# Reading a nanobody interface with RuvX, swap by swap

Our target is the bacterial Holliday junction resolvase RuvX: MLGEKIVLAIDPGSSKCGMALVRRDGAGELDLIWKSIVSTDNLVERIESAREEDEIHLLVIGNGTRSRPIVEELRDKLPGLGILVVDEKDTTMQARERYWQYHPRKGLWKFIPSTLRTPRDPVDDFVALILAERVLKA

Our starting nanobody, numbered sequentially along the chain, is: EVQLVESGGGLVQAGGSLRLSCAASGFTFSVYRMGWYRQAPGKQRVVVASISDGGSTYYPDSVKGRFTISRDNAKNTVYLQMNSLKPEDTAVYYCAKQTFRINRVDHWGQGTQVTVSS

Predicted complex (target, then binder):
Amino acid sequence: MLGEKIVLAIDPGSSKCGMALVRRDGAGELDLIWKSIVSTDNLVERIESAREEDEIHLLVIGNGTRSRPIVEELRDKLPGLGILVVDEKDTTMQARERYWQYHPRKGLWKFIPSTLRTPRDPVDDFVALILAERVLKA
Amino acid sequence: EVQLVESGGGLVQAGGSLRLSCAASGFTFSVYRMGWYRQAPGKQRVVVASISDGGSTYYPDSVKGRFTISRDNAKNTVYLQMNSLKPEDTAVYYCAKQTFRINRVDHWGQGTQVTVSS
Repeated sequence: MLGEKIVLAIDPGSSKCGMALVRRDGAGELDLIWKSIVSTDNLVERIESAREEDEIHLLVIGNGTRSRPIVEELRDKLPGLGILVVDEKDTTMQARERYWQYHPRKGLWKFIPSTLRTPRDPVDDFVALILAERVLKA
Repeated sequence: EVQLVESGGGLVQAGGSLRLSCAASGFTFSVYRMGWYRQAPGKQRVVVASISDGGSTYYPDSVKGRFTISRDNAKNTVYLQMNSLKPEDTAVYYCAKQTFRINRVDHWGQGTQVTVSS
């Protein structure tokens, strides 16, 4: 049986990062603790504060174009916290579908496929959620 | 320890303005959502404004357009500008620190009285 694990997933970016804190219980069920979009400049402080609220077993970071300098900074400033870099292929499209599950379409919009309609809000936090789910389900 | 200290309350005539301040210490202010709540006599404490670490704001309809929350991360201070005050705005106003979990306040200030006379 799988042990309990809490991961903090990050969708890295140059100005902002998506974040999702996700727990897998002993039965393998996933629970979203929180998700957020934060300024990249505040990322280290946000992770340190999140560790005060919950034990975090692993950082999961998408392999996007901005991931390398962010991973380097996190390894330098947060030694001893495990970091797993993961492929974020197709996460943007999956994040858009997940966004619409949170914000149901109304009227005639409910007949338009989610792939043809762009959310009005950023979906970086949903990308992070998908990354966490991929790691915890693997 | 987390400390939140409100100031700026007082007596004001209807139609007037007040600016509340909340000095924060004991936590990394810049990464937390902060809020202002109020409690009228005999009523539950309710949110009147909140502001995320990134500056996004929320207001209930009862105060929207009249109240403005802002923050200064260099001074660890959150502000509430209250304009066009009405007698129904009379309450104790509390500064609040939220957790990263949605709609959870984990620390409150002692409160500052705002009284709006007709």

Every structure and outcome here is a computed prediction that no measurement has verified.

## The aromatic residues of CDR3 and CDR1

We begin in CDR3. The predicted affinity conferred by F100Y trails that of the baseline, our starting design. The binder's Phe100 lies against the target's Trp34, Arg46, Ser49, Ala50 and Glu53, with a backbone hydrogen bond to Glu53. Tyrosine adds only a hydroxyl, yet the binder can no longer be placed reliably. Perhaps this spot cannot accommodate a polar tip. We keep phenylalanine.

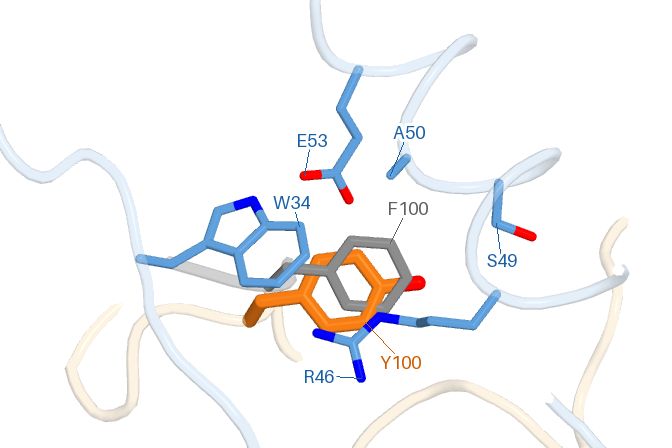
F100Y laid onto the baseline pose, with the old side chain gray, the new one orange, and target residues Trp34, Arg46, Ser49, Ala50 and Glu53 blue. Dashes in these pictures mark polar contacts in a single prediction; the text follows the consensus of the predictions, so the two can differ.

Now take Y32N, in CDR1. Its expected effect on affinity: detrimental. The binder's Tyr32 rests on the target's Ser49 and hydrogen-bonds to Glu53. Asparagine is probably too short to do both, though the variant's position is too uncertain to check. Tyrosine stays.

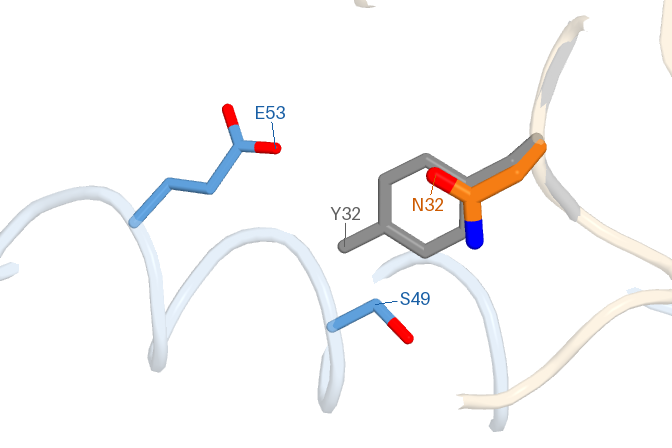
Y32N laid onto the baseline pose, with target residues Ser49 and Glu53.

## Around the target's helix

Once V31Q is introduced in CDR1, the modelled interaction weakens. The binder's Val31 sits against Glu45 and Arg46 on a target helix. Both are charged, but their hydrocarbon stems can suit a small nonpolar neighbour. The longer, polar glutamine may spoil that fit, and it yields no dependable placement. We retain valine.

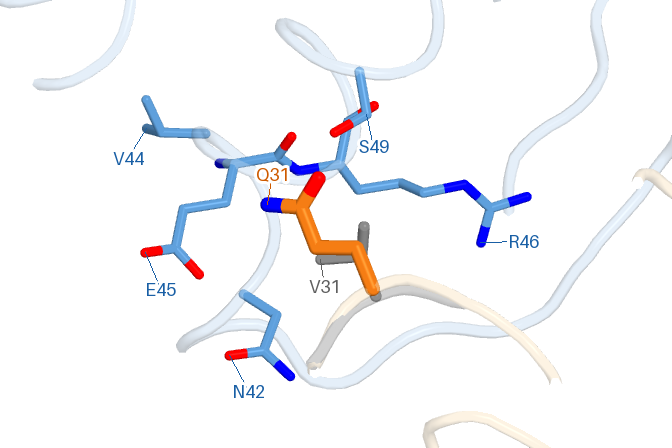
V31Q laid onto the baseline pose, near target residues Asn42, Glu45, Arg46 and Ser49.

In CDR2, the computed binding outcome for D53R against the baseline is a loss. The binder's Asp53 only grazes the target's Val38. Arginine reverses the charge and adds length near the target's Arg46, so repulsion or crowding is plausible, but we have no trustworthy pose to judge from. Aspartate remains.

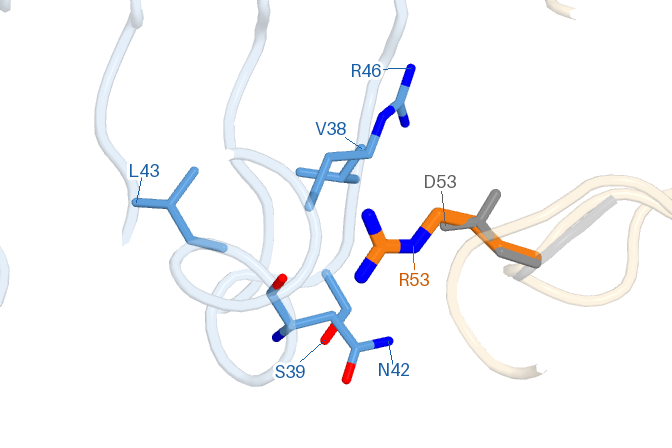
D53R laid onto the baseline pose, near target residues Val38, Asn42 and Arg46.

Back in CDR3, T99H is predicted to render the binder less potent at binding than the baseline. Its Thr99 just brushes the target's Glu53, and with histidine the docking becomes uncertain. So light a contact explains little, although the ring may be too bulky. We set this swap aside.

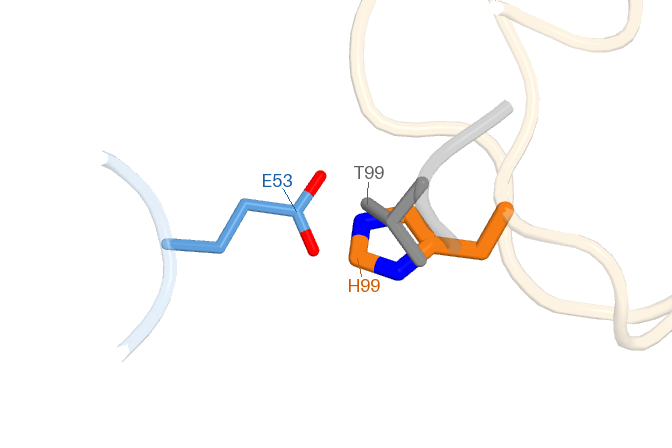
T99H laid onto the baseline pose, with target residue Glu53.

We return to CDR1, where the modelled affinity conferred by V31H falls below the baseline's. Valine's contact with the target's Glu45 and Arg46 gives way to no clear arrangement. Histidine, like glutamine, is larger and more polar than valine, and either property could matter. The baseline stands.

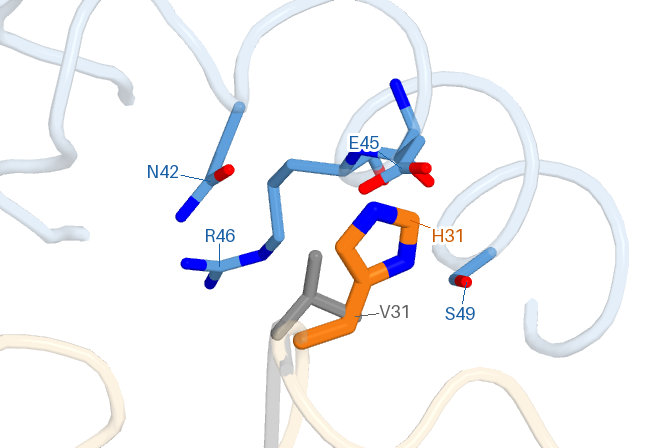
V31H laid onto the baseline pose, with target residues Asn42, Glu45, Arg46 and Ser49.

What about V31Y? The predicted effect on affinity is detrimental. Tyrosine offers a broad ring where valine meets the target's Glu45 and Arg46, but the binder again finds no convincing position. Glutamine, histidine and tyrosine together suggest that this spot suits something compact and nonpolar, and valine carries on.

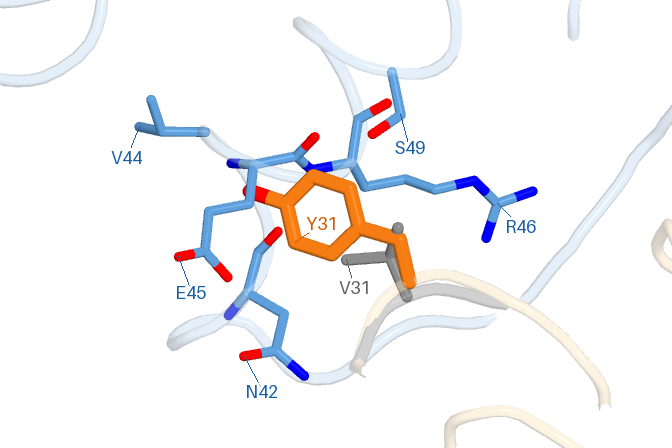
V31Y laid onto the baseline pose, near target residues Asn42, Glu45, Arg46 and Ser49.

Step back one residue in CDR1. Once S30K is introduced, the computed interaction strengthens greatly. The binder's Ser30 hydrogen-bonds to the target's Glu45. Lys30 forms a salt bridge with that glutamate and lies along both it and Asn42. The gain likely comes from pairing opposite charges through a side chain long enough to cover some surface on the way. This variant becomes our baseline.

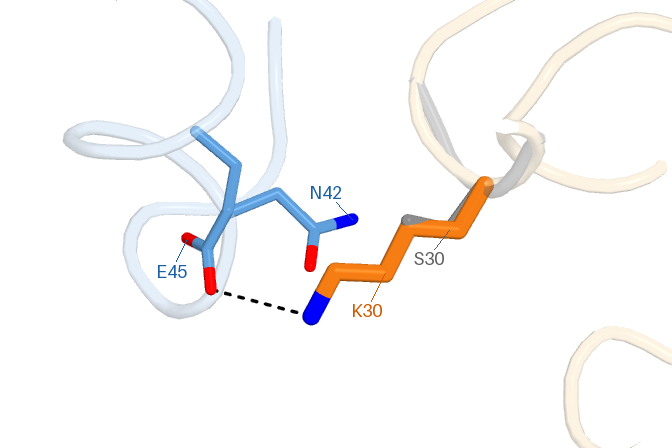
S30K, with target residues Asn42 and Glu45.

## Along CDR3

The predicted binding outcome for R104I, compared with that new baseline, is a gain. Neither arginine nor isoleucine at this binder position keeps a lasting contact with the target, so the contacts don't explain the result. An effect on the loop's shape is one possibility. We carry Ile104 forward with Lys30.

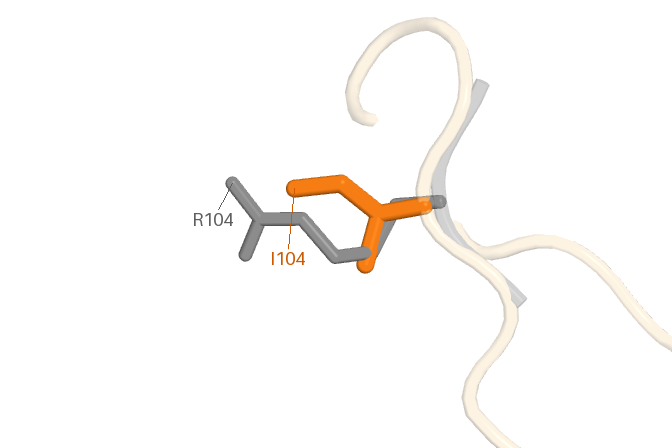
R104I, with no target residue close enough to draw.

Next, F100L is expected to leave the binder far less potent at binding than the baseline. Leucine meets the same target residues as phenylalanine and preserves the backbone hydrogen bond to Glu53. The binder's Asp53 even gains a salt bridge with the target's Arg46. Notice that having the same neighbours need not mean fitting them equally well: a flat ring probably covers this surface better than a smaller, branched chain. Phenylalanine stays.

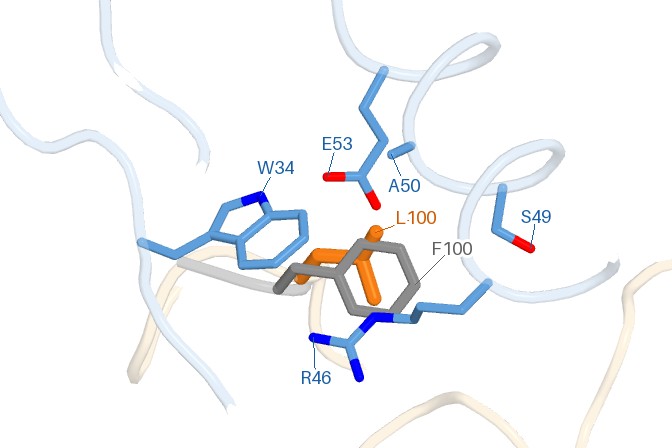
F100L, with target residues Trp34, Arg46, Ser49, Ala50 and Glu53.

The computed affinity conferred by N103G roughly equals that of the baseline. The binder's Asn103 has no consistent partner on the target, and neither does glycine, so removing the side chain seems to cost little and offer little. The baseline keeps asparagine.

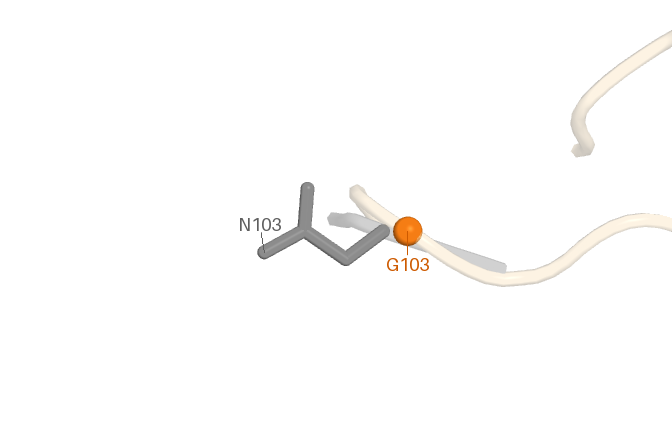
N103G, with no target residue within drawing distance.

Now consider T99R. Its modelled effect on affinity: strongly detrimental. Where threonine skims the target's Glu53, arginine forms a salt bridge with the target's Asp31, leans on Ile33 and comes near the like-charged Arg23. The binder also sits differently, so the new bridge may come at the expense of a better overall fit. Taken with histidine, this suggests that position 99 tolerates bulk poorly. We keep threonine.

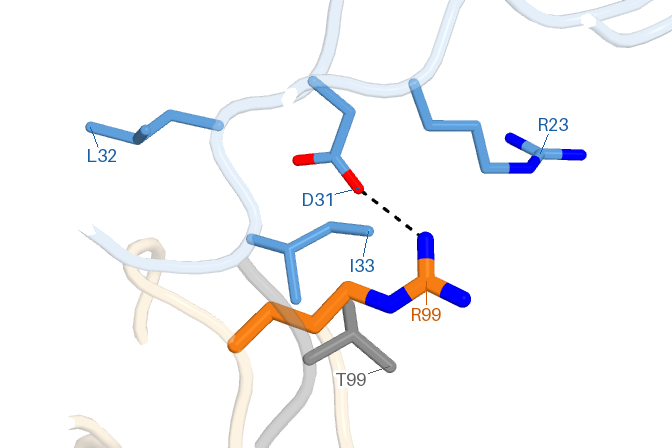
T99R, with the old binder laid onto the new pose beside target residues Arg23, Asp31, Leu32 and Ile33.

Once I102P is introduced, the predicted interaction strengthens. The binder's Ile102 makes no persistent contact, while Pro102 lightly meets Ile33 and Trp34 on a target strand. Proline restricts the backbone, so it may steady the loop that presents Phe100 and Arg101, and the small new contact could help too. Pro102 joins the baseline.

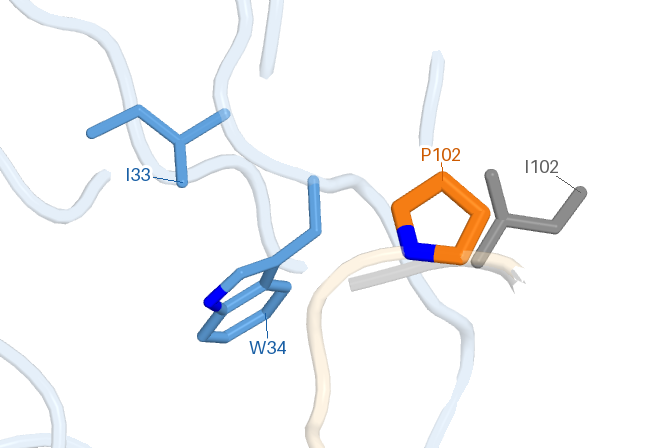
I102P, with target residues Ile33 and Trp34.

## Facing the target's Ser49 and Glu53

Against this baseline, the expected binding outcome for F100Q is a large loss. Glutamine retains most of phenylalanine's target neighbours and the backbone bond to Glu53, loses Ala50, and adds hydrogen bonds to Arg46 and Ser49. The salt bridge from binder Asp53 to target Arg46 also appears again. These polar gains apparently cannot replace the ring, perhaps because an amide must give up water to make them. As with tyrosine and leucine, we stay with phenylalanine.

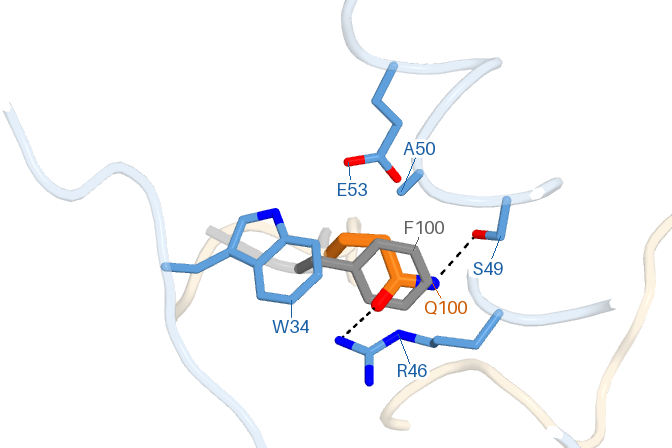
F100Q, with target residues Trp34, Arg46, Ser49, Ala50 and Glu53.

Y32N, tried on the current baseline, is predicted to make the binder less potent at binding. In this trial we can inspect the contacts: Asn32 hardly reaches the target's Ser49, and the hydrogen bond to Glu53 is gone. The binder's Val31 now settles against the target's Asn42, and its Thr99 against Glu53, without making up the difference. That supports our inference that tyrosine's reach matters, and Tyr32 remains.

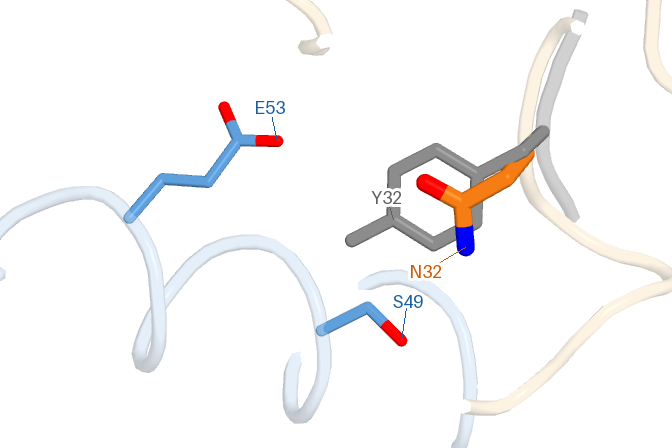
Y32N, with target residues Ser49 and Glu53.

## The interface as a whole

The best design overall carries S30K, I102P and R104I. Its interface is modelled with confidence, and its predicted binding is far better than that of the start.

Here is its sequence: EVQLVESGGGLVQAGGSLRLSCAASGFTFKVYRMGWYRQAPGKQRVVVASISDGGSTYYPDSVKGRFTISRDNAKNTVYLQMNSLKPEDTAVYYCAKQTFRPNIVDHWGQGTQVTVSS

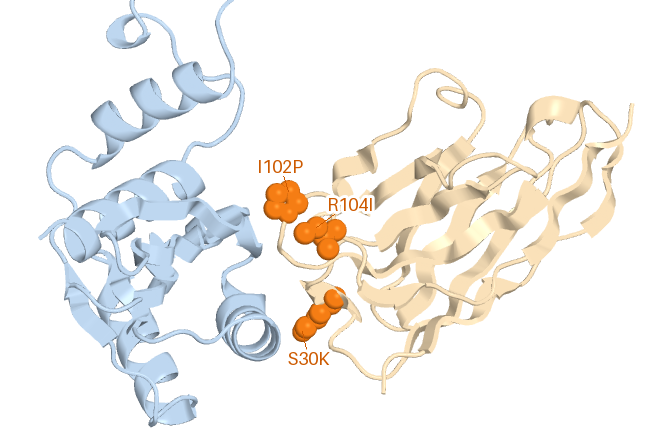
The whole final complex, with the target pale blue, the binder pale orange, and the side chains changed by S30K, I102P and R104I as orange spheres.

So what does RuvX want from a binder? At the centre, the predictions favor a nonpolar aromatic ring, Phe100, spanning the target's Trp34 and the adjacent helix. Along that helix, they favor a long, positive Lys30 that pairs with Glu45 and hydrogen-bonds to Asn42, a compact Val31, and a Tyr32 that reaches Ser49 and Glu53. The binder's Thr28 also rests on the target's Glu45, and its Arg101 meets Ile33 and pairs with Asp54, though no trial varies either.

In CDR3, the predictions also favor proline at 102 and isoleucine at 104, despite little or no direct contact. They argue against bulkier residues at binder positions 31 and 99, arginine at 53, a short amide at 32, and trading the plain ring at 100 for a hydroxylated, aliphatic or polar side chain, even when new hydrogen bonds or salt bridges come with it.